# Fitting a minibinder to the loops and strands of a CheW-like domain

A surface that mixes oily side chains with polar groups sets a binder two tasks. It must cover the nonpolar parts closely, and it must compensate any polar group that it cuts off from water. Our target, a CheW-like domain-containing protein from Bacillota, poses this problem at a site built mostly from loops and strands.

Nothing here was measured in a laboratory: structures and outcomes alike are computed predictions.

The target sequence: MGTYLHFSCASHEYAISQEYVYKIVAANHQTFPIPLAKRYSQQILYEDGVWYALLDIDTLFFHTETKATYYMIMNNSTIALMVDTLLEPMELADTCWQPSTTLKDTWAYKKEKEIYLIEDILLQKRMSCYDSDDG

The starting minibinder, 72 residues long: MLDVEKIKKTKAFKELKKEVEKVPGYEEKISEEQLANILVIWVKGGKWDFSDKLNKFFEKFYDKIKKEIKNQ

Predicted structure:
Amino acid sequence: MGTYLHFSCASHEYAISQEYVYKIVAANHQTFPIPLAKRYSQQILYEDGVWYALLDIDTLFFHTETKATYYMIMNNSTIALMVDTLLEPMELADTCWQPSTTLKDTWAYKKEKEIYLIEDILLQKRMSCYDSDDG
Amino acid sequence: MLDVEKIKKTKAFKELKKEVEKVPGYEEKISEEQLANILVIWVKGGKWDFSDKLNKFFEKFYDKIKKEIKNQ
Repeated sequence: MGTYLHFSCASHEYAISQEYVYKIVAANHQTFPIPLAKRYSQQILYEDGVWYALLDIDTLFFHTETKATYYMIMNNSTIALMVDTLLEPMELADTCWQPSTTLKDTWAYKKEKEIYLIEDILLQKRMSCYDSDDG
Repeated sequence: MLDVEKIKKTKAFKELKKEVEKVPGYEEKISEEQLANILVIWVKGGKWDFSDKLNKFFEKFYDKIKKEIKNQ
């Protein structure tokens, strides 16, 4: 059993264990651009004496830009997530997570649509492969 | 060691900034303050947040920046 923060970005819904989240702030904080930026990480954010790279996971996974309403700052991390909508938290057993049918190498919880589980390892893997186009 | 003001004073950091600004298609001057803050994120392990090209600039200059700060 764990508590998961449930949120949406531009086009999809995600869940992350609350233990990975330091705080959530409104997206009215001043941000600054990153030179030579990747599409999924365009700005840095300052909060509580620390600078974070803002990460748009909807861009990372689906090439869809999020207009953030919130920033979700992660524990022990260099990143904060761009969030559109905060939904009801979920209490889920670990066995509720199943392989996604729509997104490779990703766990999901199935309701009306898949809710993708966000983990540090998944984010690192997707960022490392983002510009790999074998097409 | 990760003091932004000390970083900004190094010759190596100023050369890093000039090299990044030379990339074709980049028209605006980069803020020294913000580039130094981005470098601090990179030092903390944030290399995946940044493009390969930006990471290569940081890899090229960071050791020199550290040495200059140590010698101040």

Every mutation is made in the binder, and each design is compared with its parent, the best design so far.

## 1. Position 50

Changing phenylalanine 50 to tryptophan gives a design that scores far below the parent. Phe50 sits in a binder loop and rests against the target's Ile34. With tryptophan, no reliable complex is predicted, perhaps because the double ring is too large for the space.

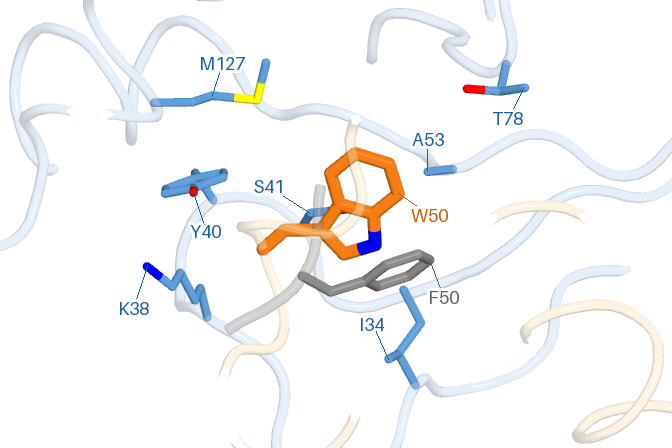
Phenylalanine 50 (gray) to tryptophan (orange), with target residues including Ile34, Tyr40 and Ser41 in blue. Only one of the repeated predictions is pictured each time, with dashes for its possible hydrogen bonds; the discussion ignores those that don't recur across predictions.

## 2. Positions 23 and 48

Valine 23 to tryptophan, together with tryptophan 48 to asparagine, is expected to make a weaker binder. In the parent's loops, Val23 touches target Leu36, while Trp48 lies against target Met127 and Ser128 and hydrogen-bonds through its backbone to target Tyr40. The mutant's placement is uncertain, and either change could be responsible.

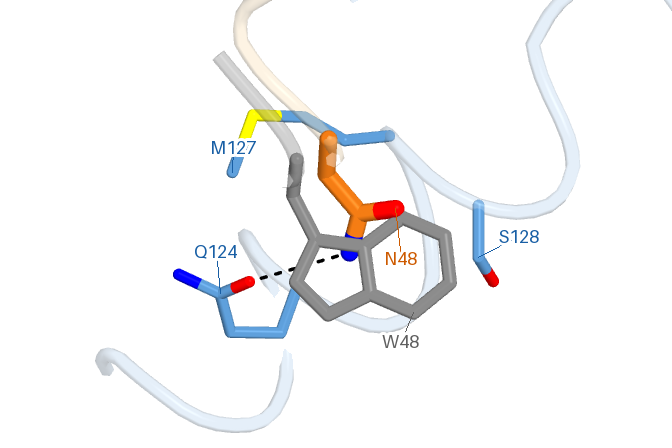
Tryptophan 48 to asparagine, with target Gln124, Met127 and Ser128.

## 3. Position 37

With asparagine 37 changed to isoleucine, the design scores below the parent. Asn37, on the binder's third helix, both touches and hydrogen-bonds to target Trp51. An isoleucine side chain cannot make that bond, which may be why no convincing binding arrangement emerges.

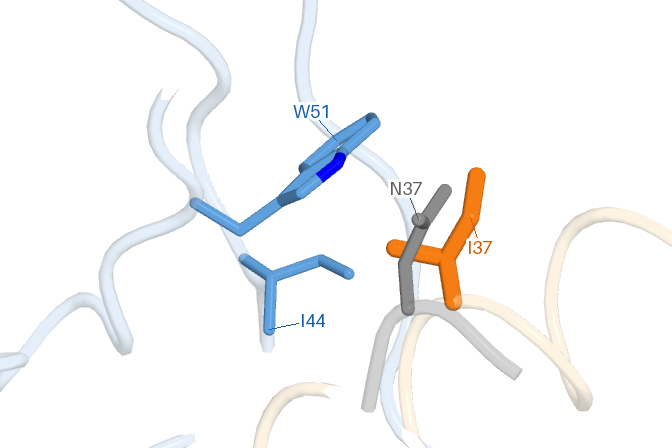
Asparagine 37 to isoleucine, with target Ile44 and Trp51.

## 4. Positions 37 and 53

Pairing asparagine 37 to phenylalanine with lysine 53 to arginine yields a weaker predicted binder. Phe37 keeps the contact with target Trp51 but loses the hydrogen bond. On the fourth helix, Arg53 leans on target Leu36, which lysine only grazed. The missing bond is a plausible cause, as in design 3, though the two effects cannot be separated.

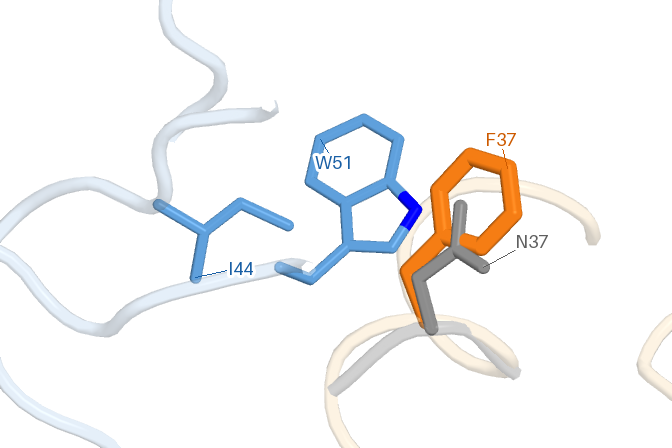
Asparagine 37 to phenylalanine, with target Ile44 and Trp51.

## 5. Position 50

Phenylalanine 50 to valine scores far below the parent. The binder no longer has a dependable position on the target. Valine is nonpolar, but probably too short to replace the ring against target Ile34.

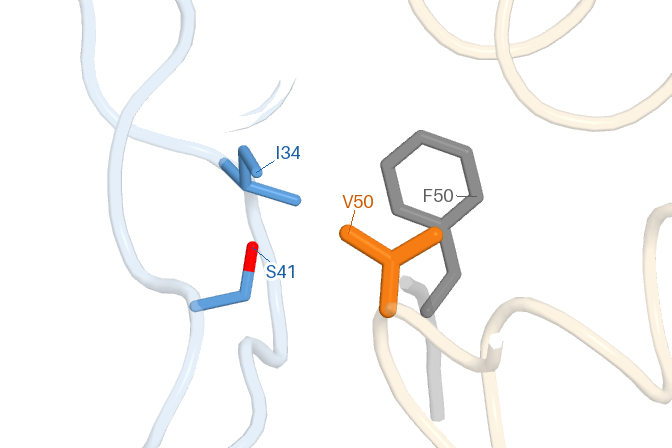
Phenylalanine 50 to valine, with target Ile34 and Ser41.

## 6. Position 37

Mutating asparagine 37 to histidine is expected to give a stronger binder, and this design becomes the parent. His37 retains both the packing and the hydrogen bond with target Trp51, so the contacts alone do not explain the gain. Possibly histidine offers a broader face than asparagine while supplying the polar atoms that isoleucine and phenylalanine lack.

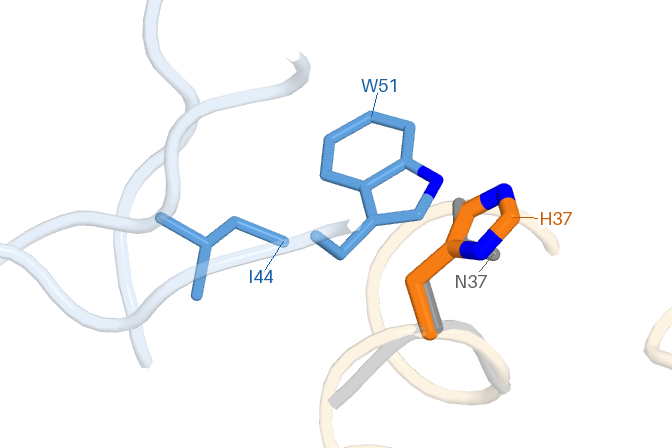
Asparagine 37 to histidine, with target Ile44 and Trp51.

## 7. Positions 23 and 54

The combination of valine 23 to lysine and leucine 54 to tyrosine scores far below the parent. Both original side chains touch target Leu36, and Leu54, on the fourth helix, also meets target Pro35. The mutant cannot be placed reliably. This nonpolar patch may object to the charge, the bulkier ring or both.

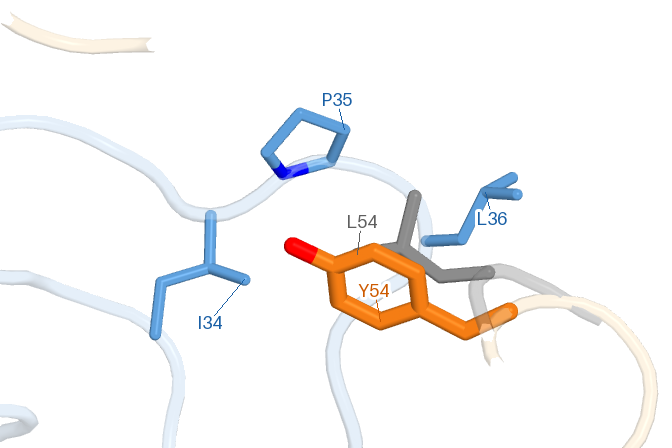
Leucine 54 to tyrosine, with target Ile34, Pro35 and Leu36.

## 8. Position 38

Isoleucine 38 to alanine is expected to produce a much weaker binder. From the third helix, Ile38 reaches target Ile34 and Ile44. Alanine's lone methyl group probably cannot bridge them, and the predicted complex becomes uncertain.

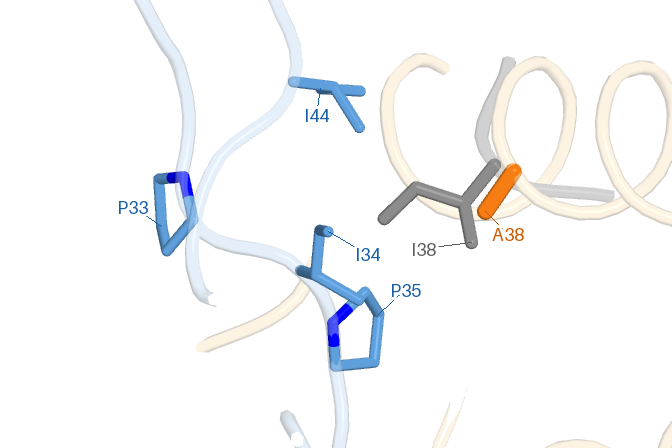
Isoleucine 38 to alanine, with target Pro33, Ile34, Pro35 and Ile44.

## 9. Position 49

Changing aspartate 49 to leucine gives a design that scores far above the parent, and the mutation is carried forward. This loop position keeps its backbone hydrogen bond to target Ser41 and its contact with target Ala53. It trades a hydrogen bond to target Thr78 for packing against target Ile79 and Met127, while the binder's Val20 loses touch with target Leu36.

Burying a carboxylate means stripping away tightly held water. In these largely nonpolar surroundings, aspartate's hydrogen bond probably does not repay that cost.

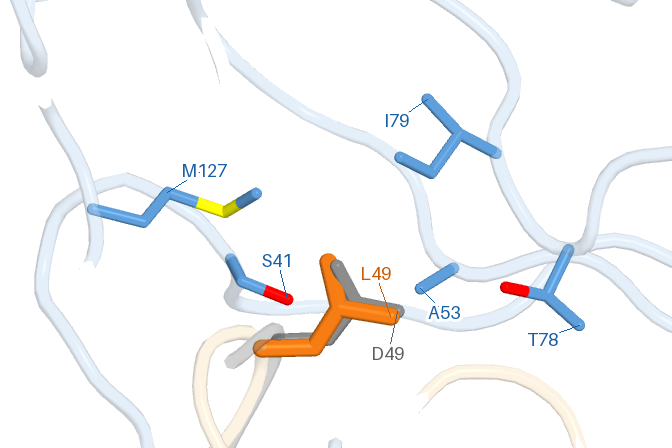
Aspartate 49 to leucine, with target Ser41, Ala53, Thr78, Ile79 and Met127.

## 10. Position 50

Phenylalanine 50 to glycine makes a much weaker predicted binder. Lacking a side chain, Gly50 loses target Ile34 and only brushes target Leu36 and Lys38. The binder's Ser51 gains a backbone-to-backbone hydrogen bond with target Leu36, but its Leu49 loses both the bond to target Ser41 and the contact with target Ile79. The ring may therefore help hold the surrounding loop in shape.

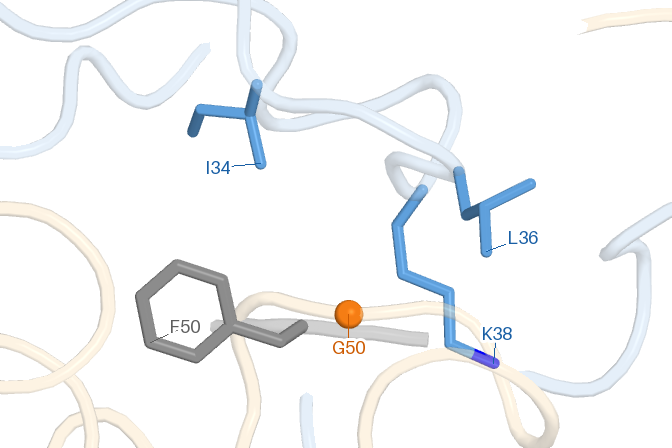
Phenylalanine 50 to glycine, with target Ile34, Leu36 and Lys38.

## 11. Positions 26 and 34

Tyrosine 26 to glutamate plus glutamine 34 to leucine scores about level with the parent, so neither is kept. In a binder loop, Glu26 still touches target Pro35, and now also contacts target Leu36 and hydrogen-bonds to its backbone. On the third helix, Leu34 keeps target Phe32 and adds target Trp51. Extra contacts do not guarantee stronger predicted binding.

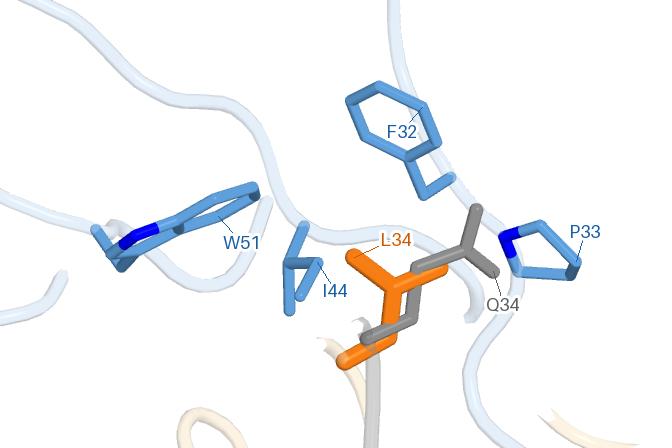
Glutamine 34 to leucine, with target Phe32, Pro33, Ile44 and Trp51.

## 12. Position 57

With phenylalanine 57 changed to leucine, the design is expected to be a weaker binder. Phe57 extends from the fourth helix onto target Leu36. Leucine hardly reaches it, suggesting that the ring's size matters here.

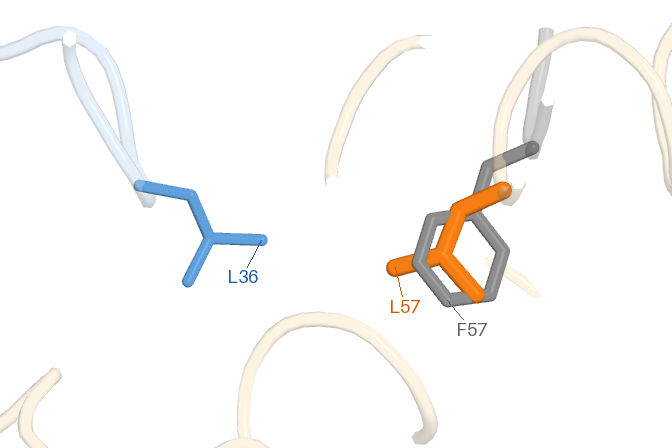
Phenylalanine 57 to leucine, with target Leu36.

## 13. Positions 44 and 53

Together, lysine 44 to threonine and lysine 53 to methionine score far below the parent. On the third helix, the shorter Thr44 loses most of lysine's contact with target Thr78. Met53 lies against target Leu36, as lysine does in this parent. These modest differences do not readily explain so large a drop.

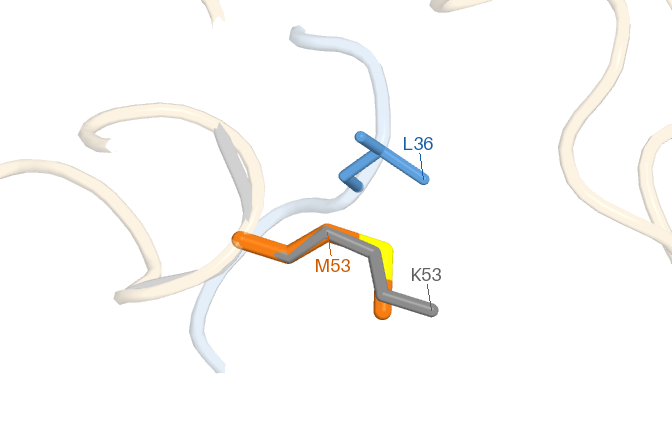
Lysine 53 to methionine beside target Leu36, with the old binder overlaid on the new pose.

## 14. Positions 34 and 38

Combining glutamine 34 to asparagine with isoleucine 38 to alanine is expected to give a much weaker binder. Asn34 still meets target Phe32, but Ala38 has no consistent partner. Elsewhere in the binder, Val20 shifts from target Pro35 to Leu36, Tyr26 loses target Pro35, and Leu49 loses its bond to target Ser41. Ala38 is the likelier cause, given its effect alone in design 8.

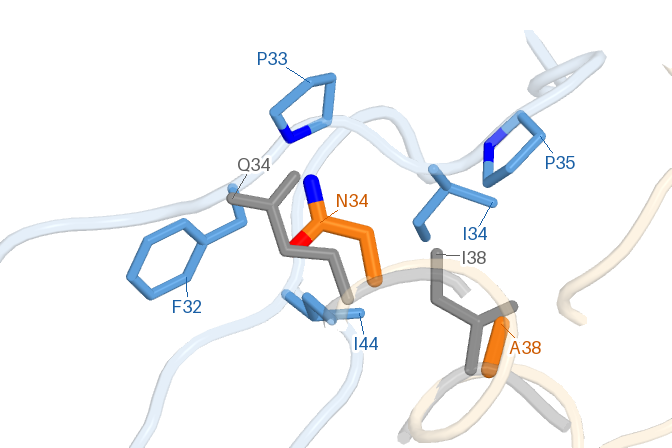
Glutamine 34 to asparagine and isoleucine 38 to alanine, with target Phe32, Ile34, Pro35 and Ile44.

## 15. Positions 41 and 48

Isoleucine 41 to leucine with tryptophan 48 to phenylalanine scores about the same as the parent, which stays. Leu41, on the third helix, preserves the contacts with target Ile44, Trp51, Tyr52 and Thr78. Phe48 keeps the backbone bond to target Tyr40 and still covers target Met127 and Ser128. Both positions seem to accept a similar side chain, at least in combination.

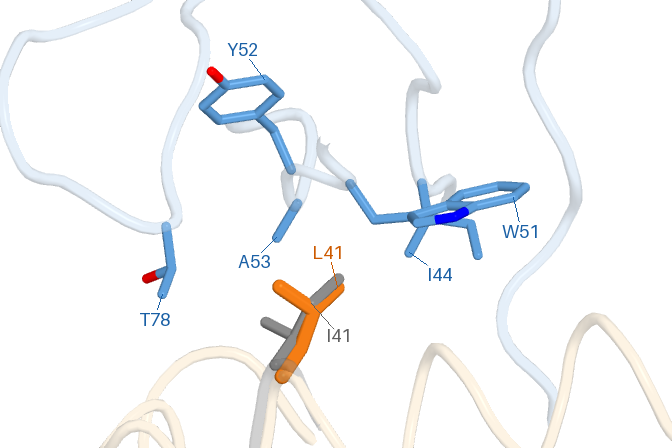
Isoleucine 41 to leucine, with target Ile44, Trp51, Tyr52, Ala53 and Thr78.

## 16. Positions 50 and 52

A design carrying phenylalanine 50 to glutamine and aspartate 52 to proline scores far below the parent. No trustworthy complex is predicted. Polar glutamine is probably a poor partner for target Ile34. The binder's Asp52 has no lasting target contact to lose, though proline could alter the fourth helix, where it sits.

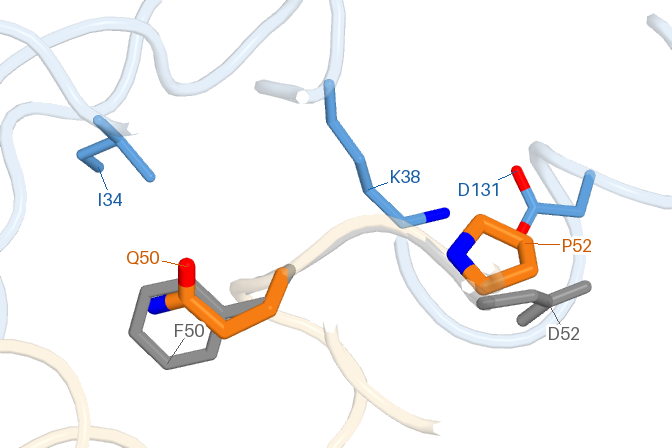
Phenylalanine 50 to glutamine and aspartate 52 to proline, with target Ile34, Lys38 and Asp131.

## 17. Positions 34 and 45

Glutamine 34 to histidine plus glycine 45 to glutamate scores above the parent, and both are kept. His34 retains target Phe32 and adds target Ile44 and Trp51. Farther along the third helix, glycine only skimmed target Thr78, whereas Glu45 hydrogen-bonds to its backbone and side chain and touches target Ile79.

The binder's Ile41 also exchanges target Trp51 for Ala53, and its Lys44 gains target Ser77. Either mutation, or both, could account for the improvement.

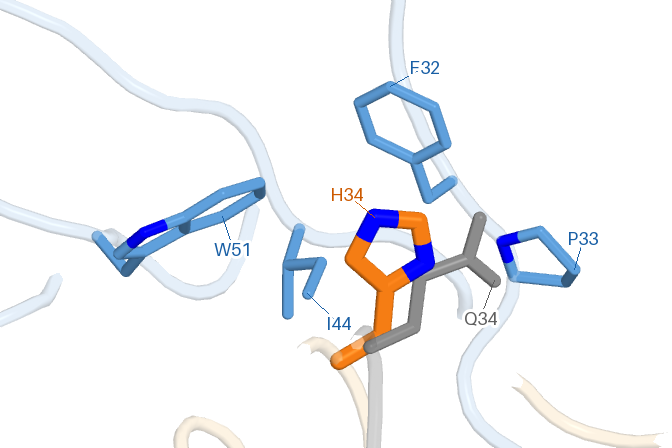
Glutamine 34 to histidine, with target Phe32, Pro33, Ile44 and Trp51.

## What this target wants

Design 17 is the best overall. It carries His34, His37, Glu45 and Leu49, has a confidently predicted interface, and scores far above the start.

Its sequence: MLDVEKIKKTKAFKELKKEVEKVPGYEEKISEEHLAHILVIWVKEGKWLFSDKLNKFFEKFYDKIKKEIKNQ

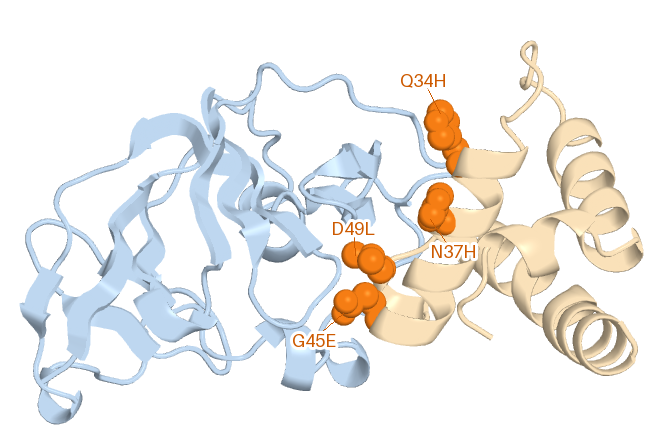
The final complex, with the target pale blue, the binder pale orange and side chains that differ from the start as orange spheres.

The predictions favor a binder with a closely fitted nonpolar core: Phe50 against target Ile34, Ile38 across target Ile34 and Ile44, and Leu49 against target Ala53 and Ile79. Around it, the binder's Val23, Leu54 and Phe57 cover target Leu36, while its Val20, Tyr26 and Ile30 cover target Pro35. Binder positions 41 and 48 appear to allow some choice, with a branched nonpolar side chain at the first and an aromatic one at the second.

Polar groups are favored where they have suitable partners. The binder's loop uses its backbone at 48 and 49 to bond with target Tyr40 and Ser41, and its His37 both packs and bonds with target Trp51. Its His34 and Glu45 are favored as a pair, facing target Phe32 and Thr78 respectively.

The predictions argue against replacing the binder's Phe50, shrinking its Ile38 or Phe57, giving up the hydrogen bond at its position 37, or leaving aspartate at its position 49, where the target offers a largely nonpolar surface.